# Designing a minibinder for a Chloroflexota PIN domain-containing protein

Target sequence: MRWLWQTGQTWKSEMNGSATVIDASLAVKLVLPNPLRAQCRTVIDRLMHEGHKLIAPTLWTYETTSTVCKAIHFGHLTTEEGRRVLDHLARLGVQQIPPDETQNRRALEWSLRLKRVAAYDSYYLALAETFQCNLWTADRRLVNVVHLSWVRWAGEASE

Starting binder: MSDYNLSSEEIRELFRRYLEALDRLDDADPSGAALGEAARFLREADAFAARNPDAFRGADDDDWY

Here is the predicted structure of the unmutated complex.
Amino acid sequence: MRWLWQTGQTWKSEMNGSATVIDASLAVKLVLPNPLRAQCRTVIDRLMHEGHKLIAPTLWTYETTSTVCKAIHFGHLTTEEGRRVLDHLARLGVQQIPPDETQNRRALEWSLRLKRVAAYDSYYLALAETFQCNLWTADRRLVNVVHLSWVRWAGEASE
Amino acid sequence: MSDYNLSSEEIRELFRRYLEALDRLDDADPSGAALGEAARFLREADAFAARNPDAFRGADDDDWY
Repeated sequence: MRWLWQTGQTWKSEMNGSATVIDASLAVKLVLPNPLRAQCRTVIDRLMHEGHKLIAPTLWTYETTSTVCKAIHFGHLTTEEGRRVLDHLARLGVQQIPPDETQNRRALEWSLRLKRVAAYDSYYLALAETFQCNLWTADRRLVNVVHLSWVRWAGEASE
Repeated sequence: MSDYNLSSEEIRELFRRYLEALDRLDDADPSGAALGEAARFLREADAFAARNPDAFRGADDDDWY
């Protein structure tokens, strides 16, 4: 077992220091009607039971908030309901990690490797790579593009 | 199969009830019956979404939109 975090880190053991990146696609499926909520919930419950710290790039909050804004715009939610959805998302306890120059370079390299025109998804990959942990996503396209054992599709979970 | 069309009002009501169910599951002291009702409604709503993916375009499976 390789160290994910060297000095000052506590997740030498699987229960004490494990991190996992989750993206916005997974998180919003916990709070809006969709066919993958049960699988997404199973993934989250398992990770929390195993003591994983859920992390994401700060991009996560922009993406989840924008999804709520869109739902209000299309009349699915009222403004007050949108605030309640944000409260549900906040209770997931996702620690948001701001990028630095290393993350910017890694995200760019991922985008170039995958021949993508933007780097947004690549920040999730860069973060998971830096922490040497899994990325869980509800976006099947991302999983199919990268073909990596540490990029996991939430739909694979059994209920 | 997926050609059923919900009215805007029906979609709005589904979202309202969905959020009420989520709120119930987070309640600090819910009755067992209320928890059961909320969990059942979420499962039914999610099954409906599976059968009618176009009805939920604003909450699609695209990470950005």

All structures and binding effects here are computed; none are measured.

## 1. D23Y+D61E+D63P

What is your verdict on D23Y+D61E+D63P: tighter, looser, or the same binding?

Prediction: Much looser.

Binder D23 forms a salt bridge with target R84 and a hydrogen bond with target H88, while binder D61 and D63 lack steady contacts. The variant has no reliable pose. Losing the salt bridge is a plausible cause, though three changes arrive together. The starting binder remains the parent sequence.

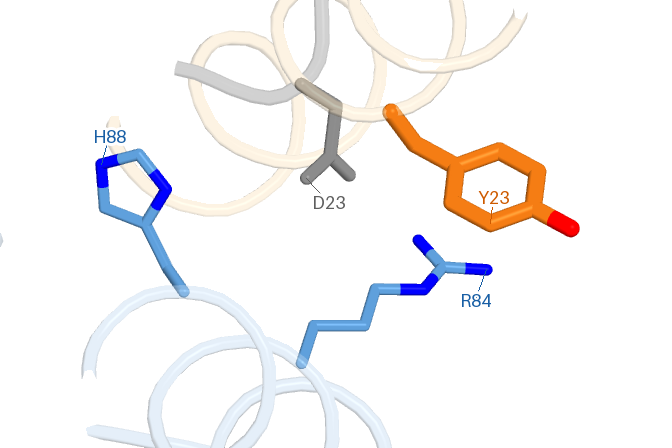
D23Y beside target R84 and H88, with the old side chain gray, the new one orange and target residues blue. Only one of the repeated predictions is pictured each time, with dashes for its possible hydrogen bonds; the discussion ignores those that don't recur across predictions.

## 2. D61P

Where does D61P stand relative to the parent sequence in binding?

Prediction: Ahead.

Neither residue at this loop position holds a steady contact. Elsewhere, binder P53 replaces A50 against target P35. Proline restricts the backbone, so it may help by shaping the loop. D61P is carried forward.

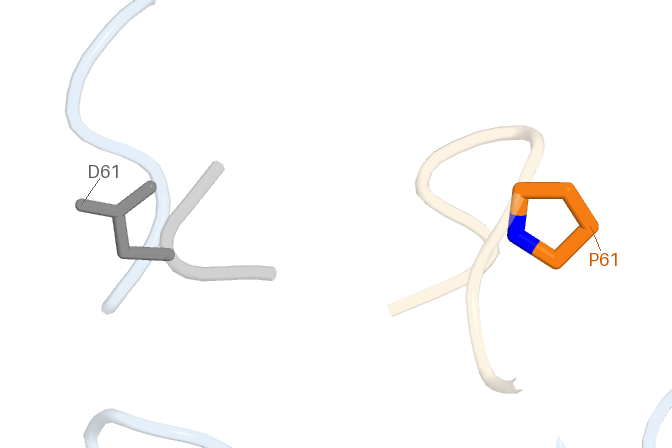
D61P, with the old binder laid onto the new pose and no target residue close enough to draw.

## 3. F15M+W64R+Y65W

Does F15M+W64R+Y65W reduce the binder's hold on the target?

Prediction: Yes, greatly.

Binder F15 lies against target L32, P33, H76 and L77; methionine keeps only P33 and L77. Arginine at 64 trades tryptophan's packing against target L32, T67, K70 and A71 for an E63 salt bridge and contact with Y120. Binder position 65 leaves target K29, and the pose shifts. Lost aromatic packing may be responsible.

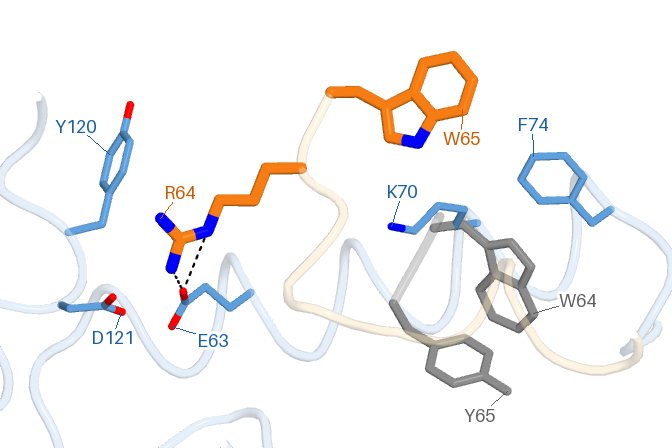
W64R+Y65W near target E63, K70 and Y120, with the old binder laid onto the new pose.

## 4. L19Y

Would you estimate that L19Y improves, impairs, or maintains binding?

Prediction: Likely impairs it severely.

Binder L19, in the first helix, nestles against target E81, R84 and V85. With tyrosine the binder cannot be placed confidently, suggesting too little room for the ring.

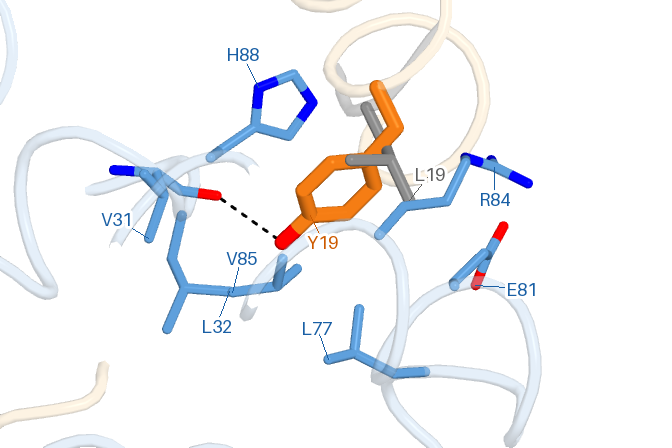
L19Y among target E81, R84 and V85.

## 5. E20D+D23Q+F56Y

For binding, is E20D+D23Q+F56Y an upgrade or a downgrade?

Prediction: A large downgrade.

Neutral glutamine cannot reproduce binder D23's salt bridge to target R84. Binder F56, resting on target P33, gains a hydroxyl, while binder E20 has no steady partner. No dependable pose emerges. Suspicion again falls on D23's lost charge, without isolating it.

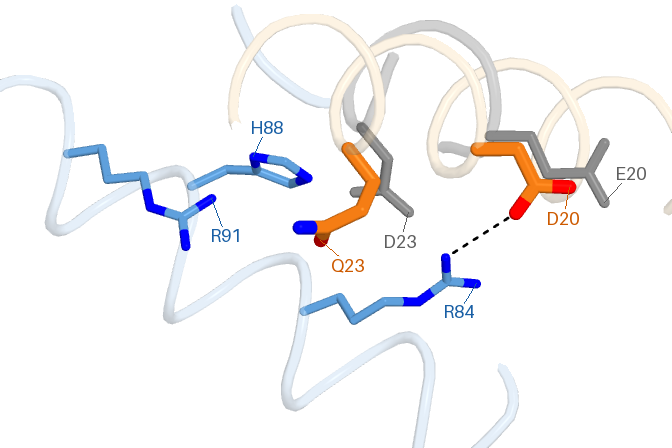
E20D+D23Q near target R84, H88 and R91.

## 6. A59Y

Imagine a binder differing from the parent sequence only by A59Y. How would its affinity compare?

Prediction: Roughly unchanged.

Binder A59 grazes target H76 from a loop. Tyrosine packs against it, and binder D26 adds packing with target R91, but the extra contact brings no clear benefit. The change is not kept.

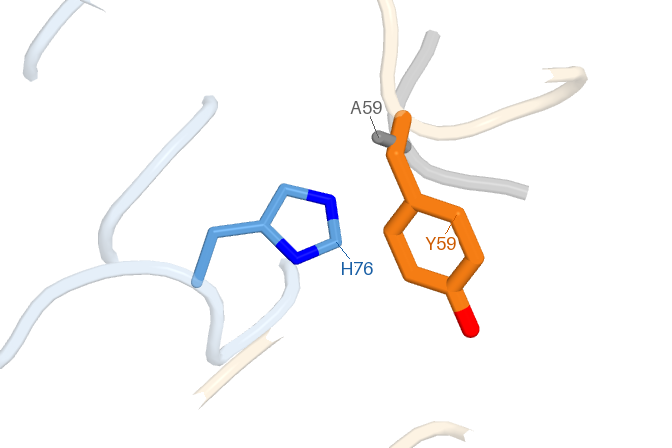
A59Y beside target H76.

## 7. L14M+F15A+A49P

Your verdict on L14M+F15A+A49P: tighter, looser, or the same?

Prediction: Much looser.

Binder L14 and F15 both cover target P33, and binder A49 brushes target N34 and P35. Alanine removes F15's ring, while proline may distort the second helix. Either could explain why no convincing complex forms.

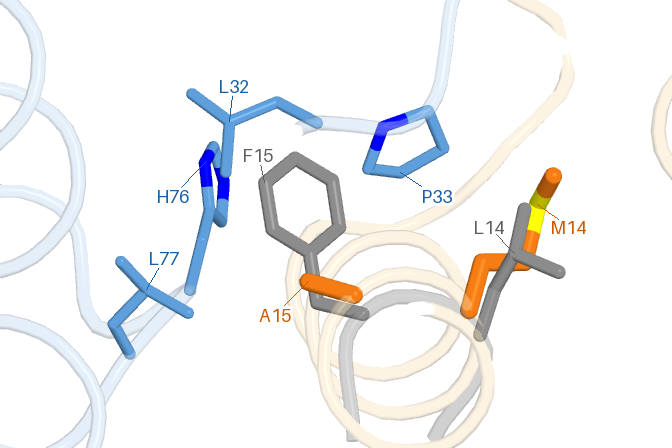
L14M+F15A near target L32, P33, H76 and L77.

## 8. L19P+D26Q+G58A

Where would you place L19P+D26Q+G58A against the parent sequence?

Prediction: Far behind.

The variant's placement is uncertain. Proline probably disrupts the first helix where binder L19 meets target E81, R84 and V85. D26Q also removes the charge paired with target R91, while binder G58 has only a glancing contact with target H76 to lose.

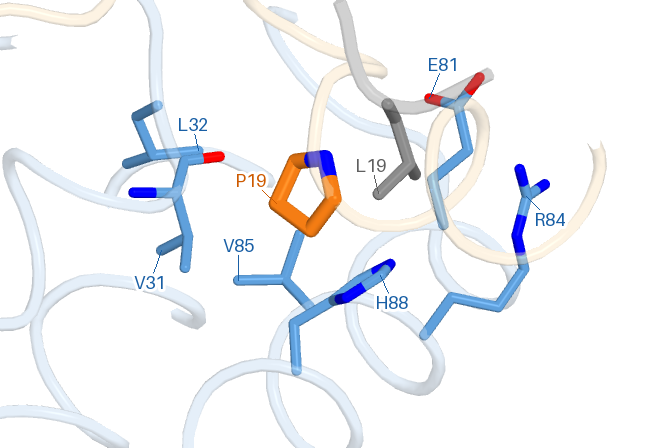
L19P laid onto the earlier pose, near target E81, R84 and V85.

## 9. Y18F+D26A+G58N

Does Y18F+D26A+G58N weaken the hold on the target?

Prediction: No, the hold becomes firmer.

Binder F18 keeps tyrosine's contacts with target L32, P33 and R37 and adds V31. Binder A26 gives up target H88 and the R91 salt bridge, merely packing against R91; binder N58 has no steady contact. A nonpolar ring may suit this largely hydrophobic patch better, though its effect is not isolated. All three changes are carried forward.

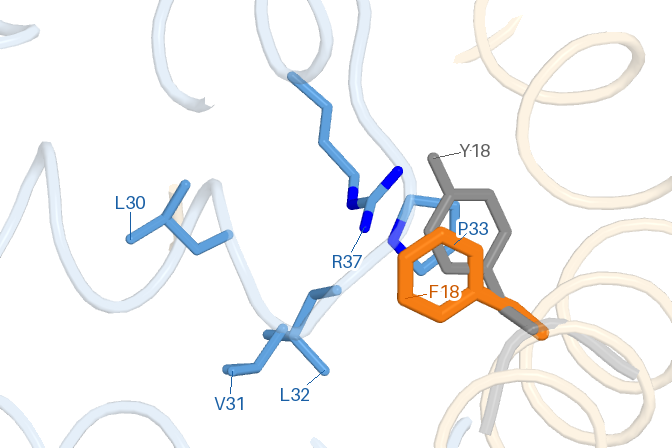
Y18F beside target V31, L32, P33 and R37.

## 10. F18W+D23N+D60E

Do you expect F18W+D23N+D60E to improve, impair, or maintain binding?

Prediction: Likely impairs it greatly.

Binder W18 keeps the same partners, but the pose moves, separating binder L14 from target P33 and binder F15 from target L32. Binder N23 retains the hydrogen bond to target H88 but loses the R84 salt bridge. Position 60 switches its salt bridge from target K70 to K29. Added bulk and lost charge may both contribute.

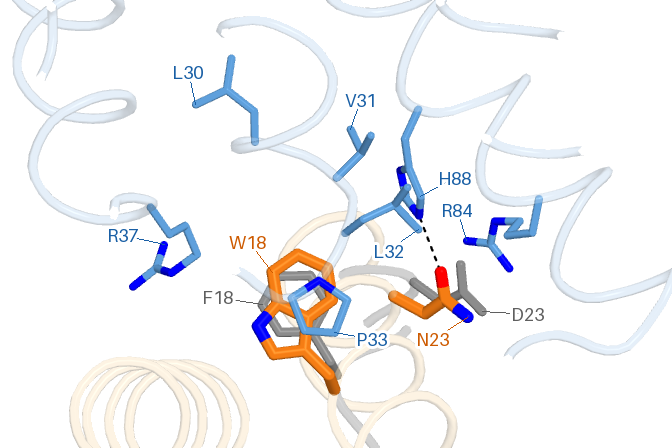
F18W+D23N near target V31, P33, R37, R84 and H88.

## 11. F18Y+A45S+A59D

Is F18Y+A45S+A59D an upgrade or a downgrade for binding?

Prediction: A downgrade.

Restoring binder Y18 gains a hydrogen bond to target R37 but loses target V31. Binder S45 and D59 make no lasting contacts. Together with design 9, this suggests that packing at position 18 matters more than the hydrogen bond.

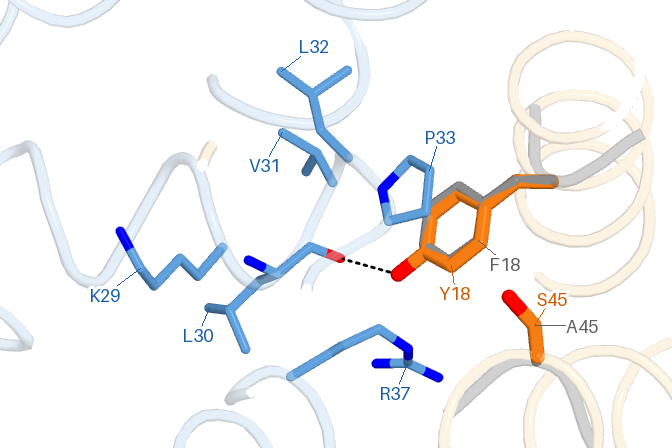
F18Y+A45S near target V31, L32, P33 and R37.

## 12. F18D

Suppose F18D is the only difference from the parent sequence. How does affinity compare?

Prediction: Much lower.

Aspartate might seem a good partner for target R37, yet no reliable pose results. A short, charged side chain probably cannot replace the ring covering target V31, L32 and P33.

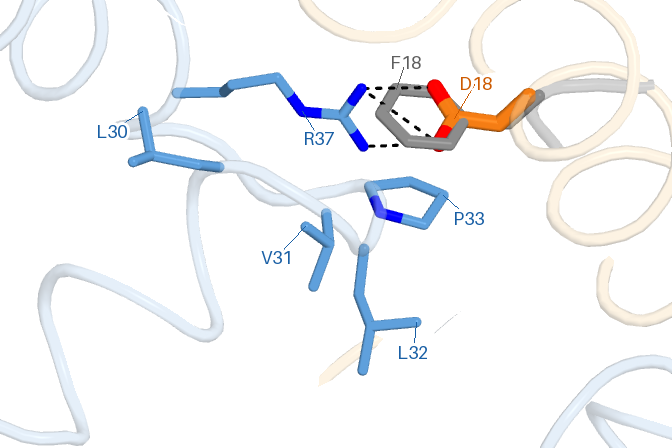
F18D beside target V31, L32, P33 and R37.

## 13. L22Y

What is the verdict on L22Y: tighter, looser, or the same?

Prediction: Much looser.

Binder L22 fits against target V31 and H88, and tyrosine leaves the complex ill defined. As at position 19, a turn earlier, the ring seems too large for leucine's space.

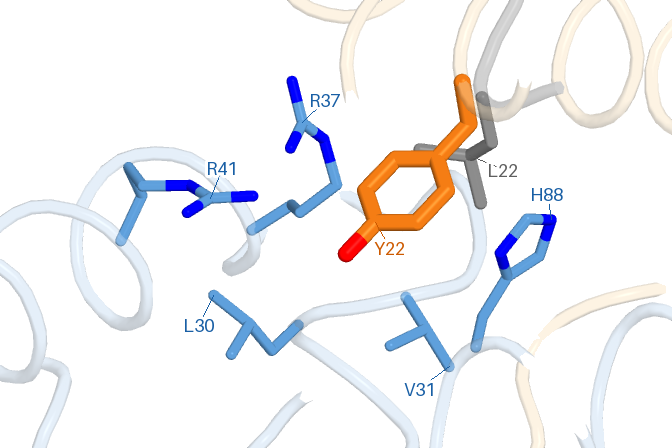
L22Y near target V31, R37, R41 and H88.

## 14. R24I+A45L+Y65Q

Where does R24I+A45L+Y65Q stand against the parent sequence?

Prediction: Ahead.

Binder I24 and Q65 have no steady contacts, and binder L45 only skims target P33. Target K29 loses a backbone hydrogen bond with binder Y65 and gains a salt bridge with binder D60, while some packing disappears elsewhere. These contacts do not clearly explain the gain. All three changes are kept.

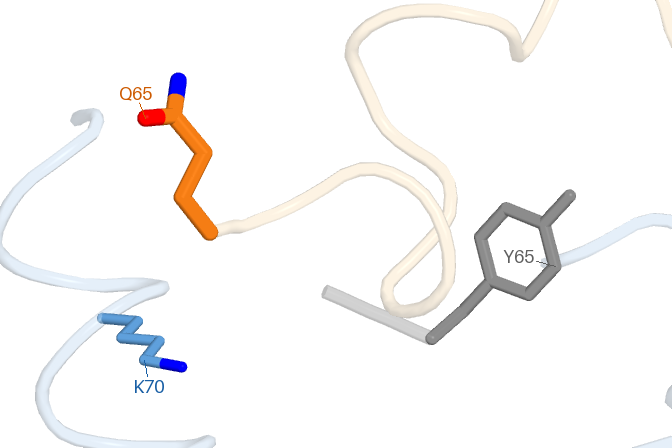
Y65Q near target K70, with the old binder laid onto the new pose.

## 15. F15L+L22R+A49L

Does F15L+L22R+A49L loosen the binder's hold?

Prediction: Yes, greatly.

F15L shrinks the side chain covering target L32, P33, H76 and L77. L22R puts a long, charged group by target V31 and H88, and A49L adds bulk near target N34 and P35. Any of these might account for the lack of a trustworthy pose.

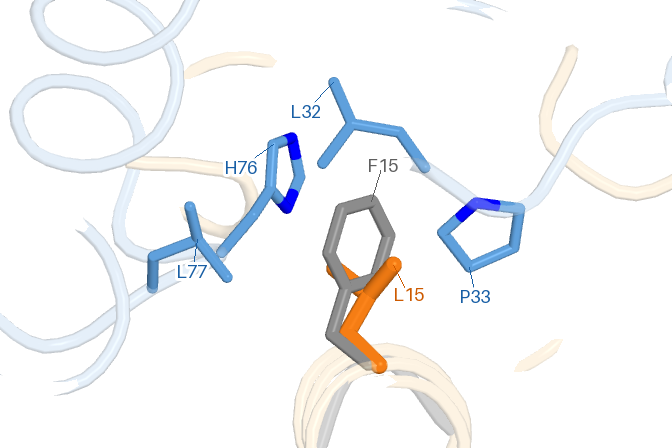
F15L laid onto the earlier pose, near target L32, P33, H76 and L77.

## 16. I11F+A59Y+W64L

What is your estimate: does I11F+A59Y+W64L improve, impair, or maintain binding?

Prediction: Likely improves it.

Binder I11 hardly reaches target H76, whereas phenylalanine spans H76 and P33. Binder Y59 also leans on target H76. Binder L64 keeps target T67, K70, A71 and F74, releases L32 and H76, and adds a backbone hydrogen bond with K70. Since A59Y alone is neutral in design 6, the gain probably involves the other changes. All three join the parent sequence.

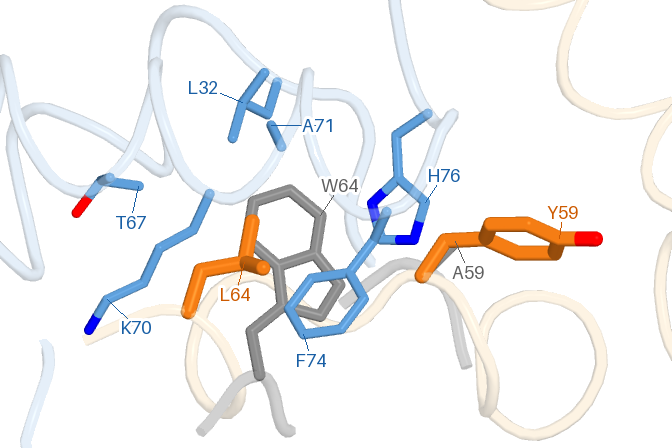
A59Y+W64L near target T67, K70, A71, F74 and H76.

## 17. R12Y+E20V+D46G

Would you call R12Y+E20V+D46G an upgrade or a downgrade?

Prediction: A large downgrade.

Binder R12 pairs with target E81 and hydrogen-bonds to the H76 backbone; binder D46 pairs with target R37. Binder E20 scarcely meets target R84. The variant finds no convincing pose, plausibly because it cannot form either salt bridge and glycine destabilizes the second helix.

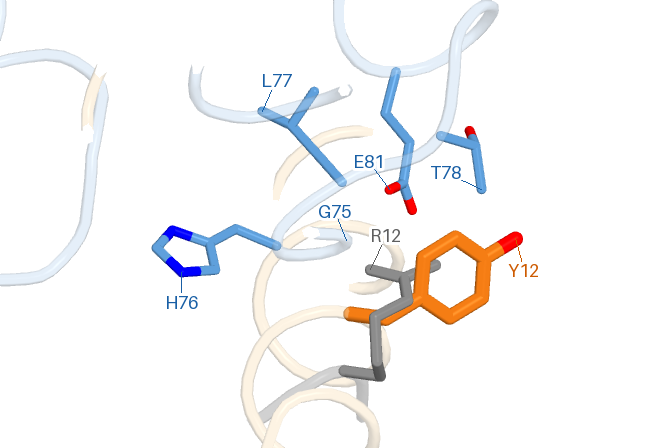
R12Y laid onto the earlier pose, near target H76, T78 and E81.

## 18. L22F+D62L+L64H

Picture the parent sequence with just L22F+D62L+L64H. How would its affinity compare?

Prediction: Much lower.

Binder F22 still meets target H88. Binder L62 trades a salt bridge with target K29 for packing against S25, V28 and K29. Binder H64 loses leucine's hold on target T67, K70, A71 and F74, and the pose shifts. Losing these tail anchors is a likely cause.

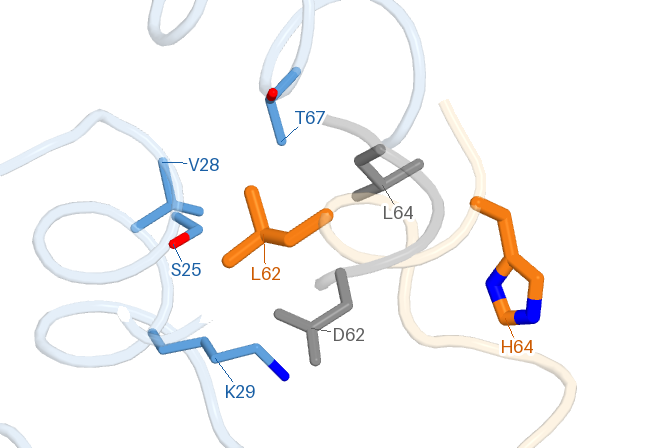
D62L+L64H near target S25, V28, K29 and T67, with the old binder laid onto the new pose.

## What the target wants

Design 16 is the best overall, predicted to bind far better than the start. It carries I11F+Y18F+R24I+D26A+A45L+G58N+A59Y+D61P+W64L+Y65Q.

Final binder: MSDYNLSSEEFRELFRRFLEALDILADADPSGAALGEAARFLRELDAFAARNPDAFRNYDPDDLQ

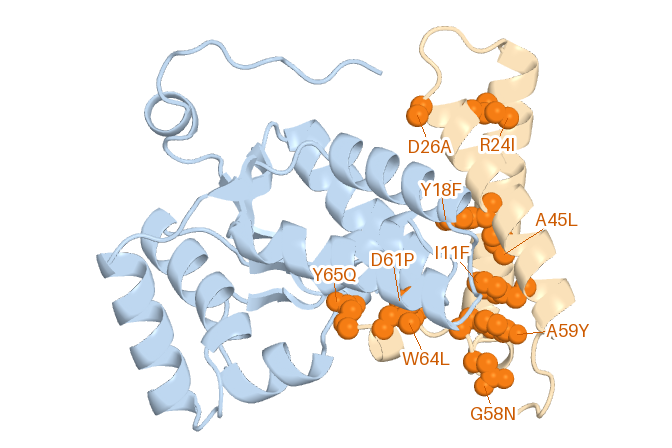
The final complex, with the target pale blue, the binder pale orange and side chains that differ from the start as orange spheres.

The predictions favor a hydrophobic face on the binder's first helix: phenylalanines at 11, 15 and 18 over the target's V31–P33 and H76–L77 patches, followed by leucines at 19 and 22. Around it they favor complementary charges, with binder R12, D23, D46 and D62 meeting target E81, R84, R37 and K29, respectively, although none is tested alone. In the tail they favor proline at 61 and a hydrophobic residue at 64.

The clearest things to avoid are tyrosine at 19 or 22 and aspartate at 18. Combined changes also argue, less directly, against shrinking F15, neutralizing D23, putting arginine or histidine at 64, and placing proline or glycine within the binder's helices.